The target was a SET domain-containing protein from Pontiella, possibly just one domain of it, and the binder was a 118-residue nanobody.

Target sequence: MPNMHKLEVRDSRIHGKGVYAIEPIDKGAKIGTYHGHRTEEDDTYVLWVTDEDGVEYGVNGYTNLKFLNHSCEPNAEFDGEELHALRAIDPGDEITFHYGNLFVEWLESEK

Starting nanobody: EVQLVESGGGLVQAGGSLRLSCAASGSIRHTGLRRWYRQAPGKQRELVASINSRGREYYVDSVKGRFTISRDNAENTLYLQMNSLKPEDTAVYYCWDLSPSINMRGYWGQGTQVTVSS

Predicted starting complex, target first:
Amino acid sequence: MPNMHKLEVRDSRIHGKGVYAIEPIDKGAKIGTYHGHRTEEDDTYVLWVTDEDGVEYGVNGYTNLKFLNHSCEPNAEFDGEELHALRAIDPGDEITFHYGNLFVEWLESEK
Amino acid sequence: EVQLVESGGGLVQAGGSLRLSCAASGSIRHTGLRRWYRQAPGKQRELVASINSRGREYYVDSVKGRFTISRDNAENTLYLQMNSLKPEDTAVYYCWDLSPSINMRGYWGQGTQVTVSS
């Protein structure tokens, strides 16, 4: 069964662990799906998704994508549960997305 | 279910003191940024005080020296000690939590009324 792209979890230069590309990923390509258990409870690895009816649910991640780090200049973004490349990603690049403006606010408060 | 529940509000004479509490339940973690806001009738909700995960406190000028924010991580409870209360402090007081996560959300309490009579 083909994987969308091969990824690797490594120690990150940003924070803790990070997700890295092992092979090239083209701009716009689906990198992977944020697999997890549906939940109504918040937690560290819960990604909040809005379905087509406008109903929000959480996905409490258990695979490699839970280690994605934040960047203010990310190379990926989520569309629902699916992660897509915003630009070409080279092998060895850390894959990042923007956690949202509240995360930026929280980071500023911790300085 | 995530809940923040404020208590300790009431009627007090000017110059008096009150201690507000905010108990967090559900999956709210004690490591978040915690704040007190207040909203007087006909006014916008305004920040009163903040405390970050490292214990650094911030106060708006109008309450500095009179109010103290604190947290008890073991009980997952946020406090606001309000001394030298003035009629201008009359408002509904709300606690707010922002816990770090991959997809952050802020949580509000339902509020507690503080009324300061002259």

Numbering runs sequentially along each chain and follows no antibody scheme. The site on the target comprised an acidic loop around D42, a strand carrying L47 and W48, an aromatic cluster of Y34, Y45, F97 and Y99, and a helix presenting L102, F103, W106 and E110. The nanobody's CDR3 reached across all of these, while CDR2 met the end of the helix. None of these binders was made or assayed, so structures and binding effects alike are predictions.

## Design 1: S53L/N103F/Y107E

In CDR2, S53 hydrogen-bonded to target E110. In CDR3, N103 lay against target L47 and W48, bonding to the latter's backbone, and Y107 bonded to target D42. The three substitutions were predicted to leave the nanobody binding far less tightly than the starting design. No reliable pose emerged, but two polar side chains had become hydrophobic, and the new glutamate may have been repelled by the acidic loop.

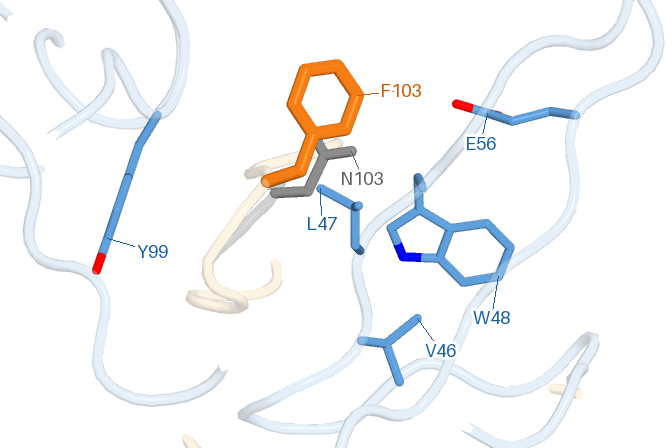
N103F is shown with the old side chain in gray, the new one in orange, and target V46, L47, W48, E56 and Y99 in blue. Dashes in these pictures mark polar contacts in a single prediction; some don't hold up in repeat predictions, and the text doesn't count them.

## Design 2: L98M/R105S

CDR3's L98 rested on target L102 and W106, while R105 lay against target W48 and formed a salt bridge with E56. With both replaced, the complex was expected to form much less readily. The model could not place the binder with confidence. Losing the salt bridge was a plausible cause, though the two effects could not be separated.

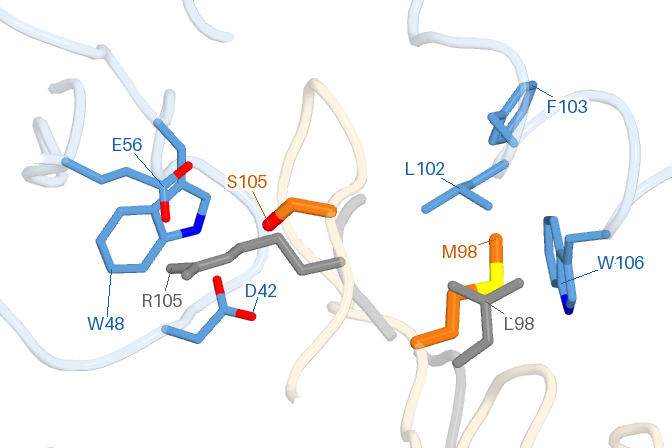
R105S and L98M are shown with target W48, E56, L102 and W106.

## Design 3: Y107N

The binder's Y107 both leaned on target D42 and hydrogen-bonded to it. Applied to the running best, still the starting design, Y107N disfavored predicted binding. The pose was uncertain, but asparagine was perhaps too short to stand in for the ring and its hydroxyl.

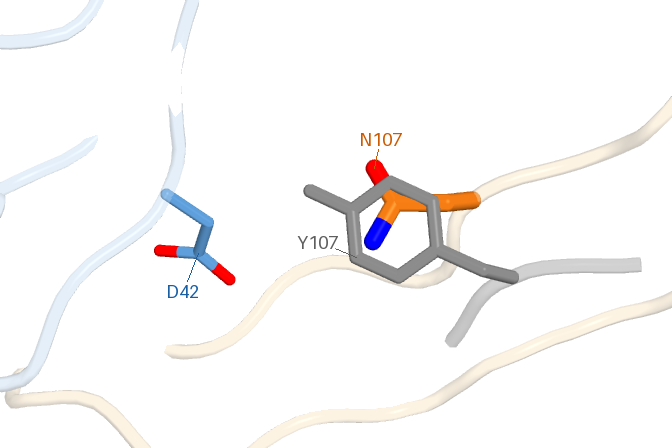
Y107N is shown beside target D42.

## Design 4: I102M

In the middle of CDR3, I102 sat among target Y34, Y45, F97 and Y99, its backbone paired with that of T44. With methionine there, predicted affinity rose, and this became the running best. The new side chain left target Y99 but also reached V46, L47, K66 and L68, and its backbone gained a bond to V46. A longer, unbranched chain probably filled this largely hydrophobic pocket better.

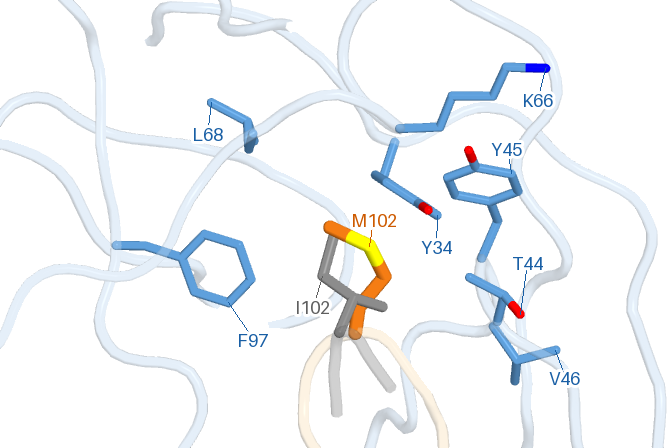
I102M is shown among target Y34, Y45, V46, K66, L68 and F97.

## Design 5: L33F/R35L/S99H

In CDR1, L33 touched target W106 and S109, and R35 paired with target E105. In CDR3, S99 hydrogen-bonded to target D42. Together the substitutions severely impaired modelled binding. With no dependable structure, I can only suspect the lost salt bridge or crowding by the two new rings.

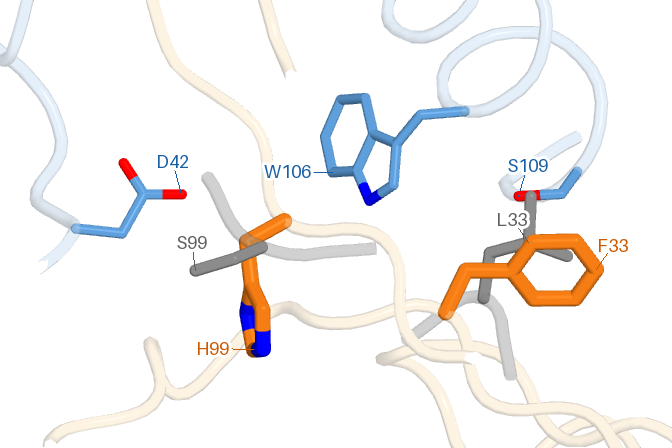
L33F and S99H are shown with target D42, W106 and S109.

## Design 6: S53T

The binder's S53 held target E110 through both backbone and side chain. Following S53T, the target was predicted to be bound less well than by the running best. Threonine kept both bonds, but binder N52 shifted its packing from target S109 to E110, and binder T31 lost its backbone bond to target W106. The extra methyl may have nudged the loops along the helix.

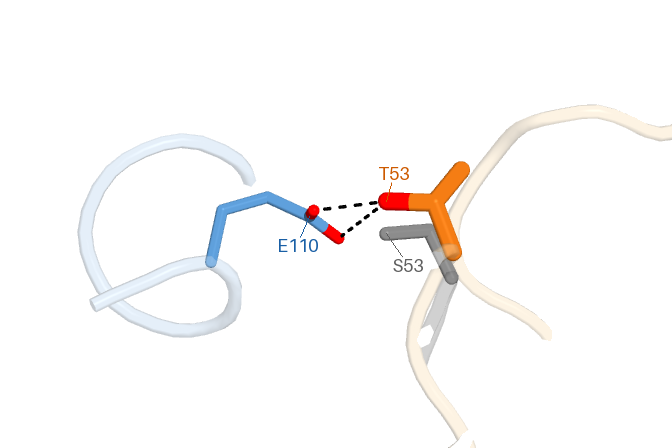
S53T is shown beside target E110.

## Design 7: I28T/R29K/T31S

In CDR1, I28 had no lasting contact, R29 formed a salt bridge with target D43, and T31 touched target W106 and bonded to it through the backbone. The substitutions left the nanobody binding about as tightly in the prediction and were not kept. Position 28 stayed clear of the target, while lysine and serine preserved the old interactions, which probably explained the tolerance.

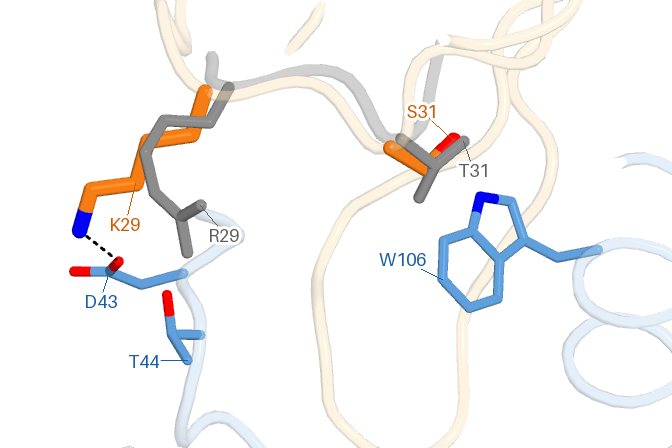
R29K and T31S are shown with target D43, T44 and W106.

## Design 8: G32L

G32 in CDR1 made no consistent contact with the target. With leucine there, the complex was expected to form less readily. Leucine reached target W106, but the backbones of binder T31 and S53 lost their bonds to target W106 and E110, respectively. Glycine may have allowed a loop shape worth more than the added contact.

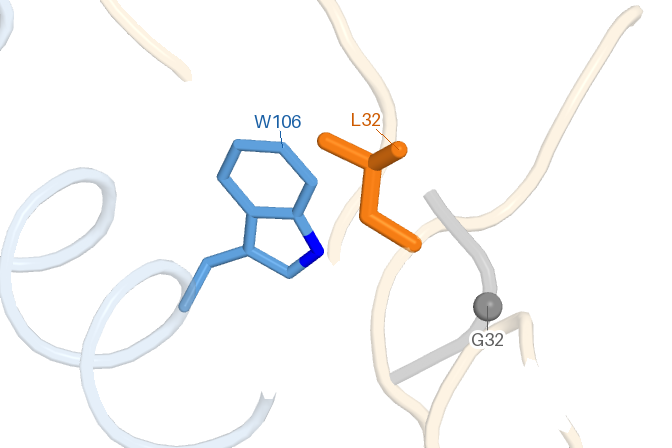
G32L is shown beside target W106.

## Design 9: T31W/P100R/S101Y

The binder's T31 met target W106, P100 only grazed the acidic loop, and S101 rested on target V46. Applied to the running best, the set strongly disfavored computed binding. Yet the tryptophan reached target D42, D43 and T44, the arginine paired with E56, and the tyrosine met Y99, F103 and W106. These gains did not explain the result, although binder M102 lost target Y34, hinting that the bulk had unseated it.

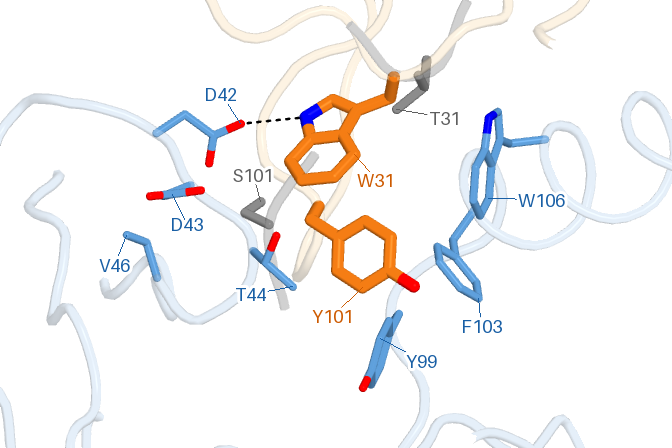
S101Y and T31W are shown with target D42, D43, T44, Y99, F103 and W106.

## Design 10: R56G/S101F/Y107T

CDR2's R56 bonded to the backbone of target K111, while CDR3's S101 and Y107 met target V46 and D42, respectively. With all three replaced, predicted affinity fell steeply. No trustworthy pose was found. Replacing Y107 had already been costly on its own, so it probably contributed.

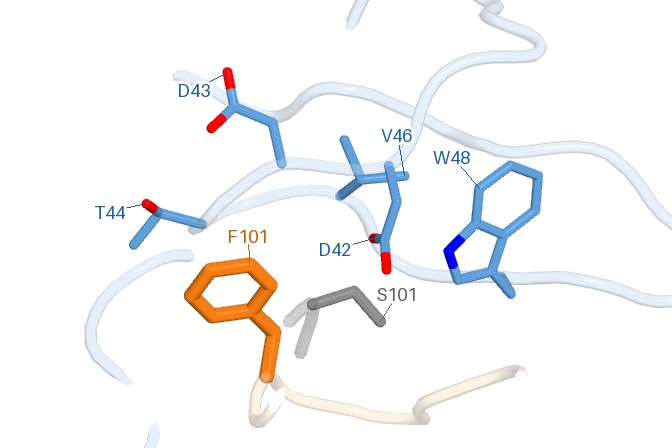
S101F is shown with target T44, V46 and W48.

## Design 11: P100K/M102G

The binder's P100 skirted the acidic loop, and M102 filled the aromatic pocket. This pair greatly impaired modelled binding. Lysine hardly engaged target D42 and D43. Glycine kept the backbone bonds to target T44 and V46 but gave up all the packing, and the pose moved. The emptied pocket was the likelier cause.

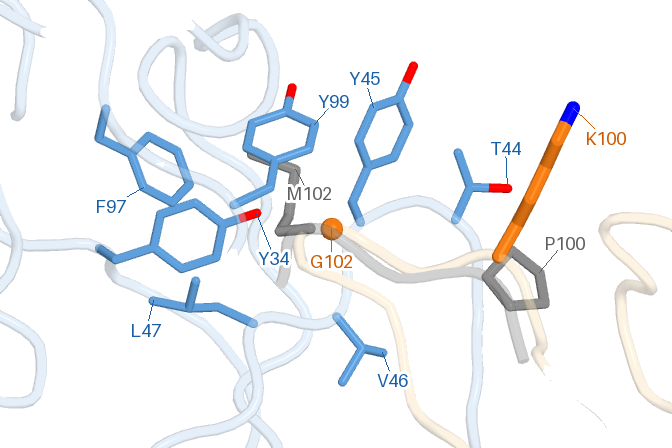
M102G and P100K are shown with target Y34, T44, Y45, V46 and F97.

## Design 12: T31I/M102S

The binder's T31 lay against target W106, and M102 against Y34, Y45, F97 and their neighbors in the target. Following these substitutions, the target was predicted to be bound far worse than by the running best. Isoleucine preserved the threonine's contacts, while serine kept the backbone pairing and added a bond to target T44. Hydrogen bonds apparently could not replace a filled pocket.

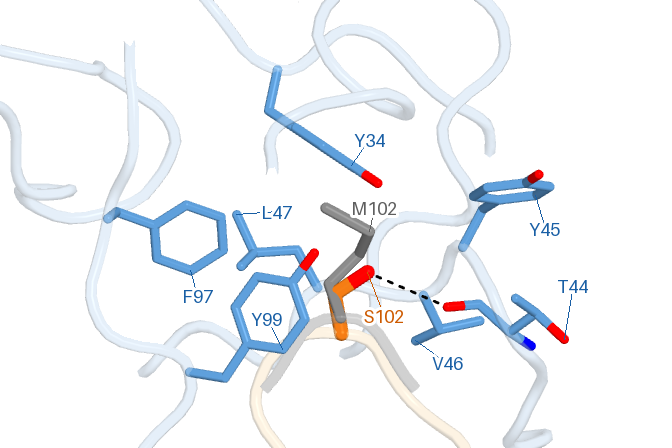
M102S is shown with target Y34, T44, Y45, V46 and F97.

## Design 13: P100K/M104V

In CDR3, P100 brushed the acidic loop, and M104 rested on target L102, F103 and W106. The pair was predicted to leave the nanobody binding more tightly, and this became the running best. Lysine now formed a salt bridge with target D43 and a backbone bond to D42. Valine kept target F103 and paired its backbone with that of target Y99. Charge complementarity, a closer backbone approach, or both may have outweighed hydrogen bonds lost elsewhere.

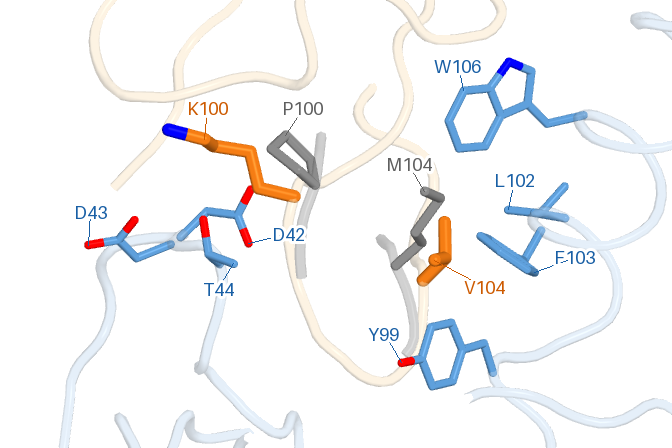
M104V and P100K are shown with target D42, D43, Y99 and F103.

## Design 14: S53T/E57T/G106E

In CDR2, S53 bonded to target E110 and E57 had no stable contact, while CDR3's G106 scarcely reached target L102. With these substitutions the complex was expected to form more readily, and all three were carried forward. The new glutamate lay against target L102, binder T53 added a bond to target W106, and T57 stayed free, though Y107 lost its bond to target D42. Since S53T alone had been unfavorable, the gain probably depended on its companions or on the altered CDR3.

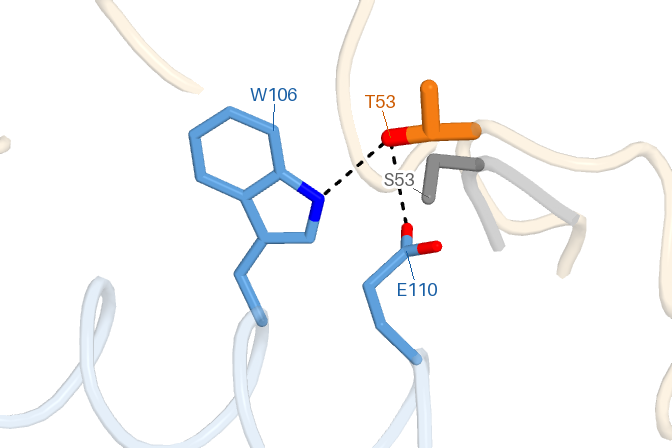
S53T is shown with target W106 and E110.

## Design 15: L98F/S101R/N103S

The binder's L98 touched target L102 and W106, while S101 and N103 lined the target strand, each bonding to W48. Applied to the running best, the set strongly disfavored predicted binding. Serine retained the asparagine's contacts, but phenylalanine lost target L102 and arginine left the strand for T44. Binder M102 also lost its backbone bond to target V46, suggesting that the larger residues had pried CDR3 away.

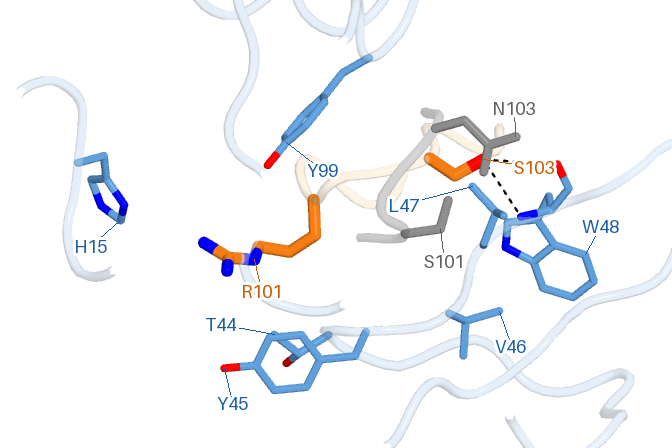
N103S and S101R are shown with target T44, V46, L47 and W48.

## Design 16: L98A/E106G

The binder's L98 and E106 both leaned on target L102, and the leucine also on target W106. With both shortened, computed affinity fell sharply. Alanine made no persistent contact and glycine almost none. Binder W96 and V104 picked up target L102, but apparently could not make up for the lost packing on the helix.

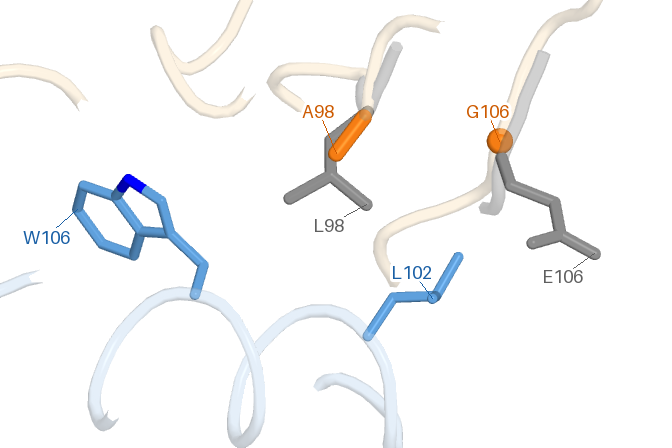
L98A and E106G are shown with target L102 and W106.

## Design 17: L33Y/N52D

CDR1's L33 touched target W106 and S109, and CDR2's N52 lay against target S109 and E110, bonding to the S109 backbone. The pair badly impaired modelled binding. Tyrosine kept only target W106, and aspartate merely grazed S109. Aspartate lacks the amide's hydrogen-bond donor and may also have been repelled by target E110.

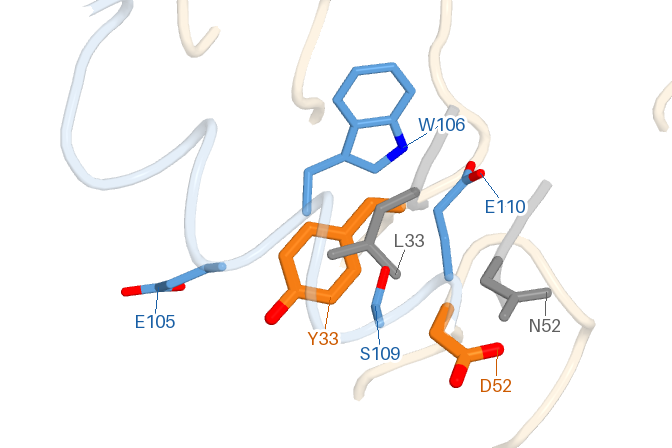
L33Y and N52D are shown with target E105, W106, S109 and E110.

## The resulting binder

The best overall was design 14, carrying S53T/E57T/P100K/I102M/M104V/G106E. It was predicted to bind far better than the starting nanobody, and its interface was modelled with confidence.

Final sequence: EVQLVESGGGLVQAGGSLRLSCAASGSIRHTGLRRWYRQAPGKQRELVASINTRGRTYYVDSVKGRFTISRDNAENTLYLQMNSLKPEDTAVYYCWDLSKSMNVREYWGQGTQVTVSS

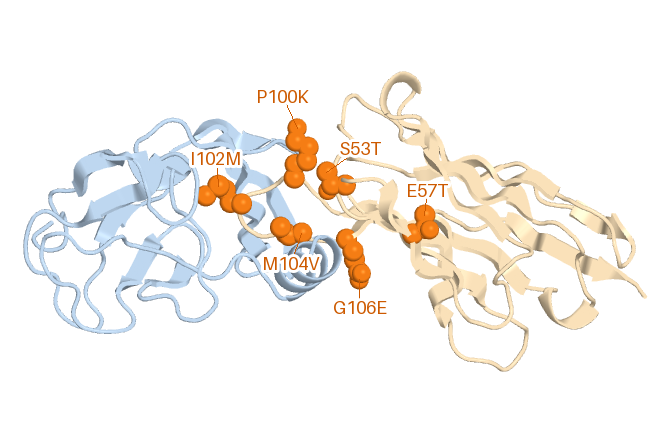
The whole final complex is shown with the target in pale blue, the binder in pale orange, and side chains that differ from the start as orange spheres.

The predictions favored an interface carried by CDR3. The clearest preference was for a long, flexible hydrophobic side chain at binder position 102, where methionine filled the pocket at target Y34, Y45 and F97. Around it, the favored binder had leucine at 98 against the helix, small polar residues at 101 and 103 along the strand, arginine at 105 facing target E56, and tyrosine at 107 on target D42. Lysine at 100, valine at 104 and glutamate at 106 were favored only as parts of combinations. Binder L33, R35, N52, T53 and R54 held the helix through packing, hydrogen bonds and salt bridges.

The predictions argued against leucine at binder position 32 and against giving up Y107. With the caveat that these came in combinations, they also argued against emptying the pocket, replacing L98, putting bulk at 33 or 101, and placing acidic side chains at 52 or 107, beside the target's own carboxylates.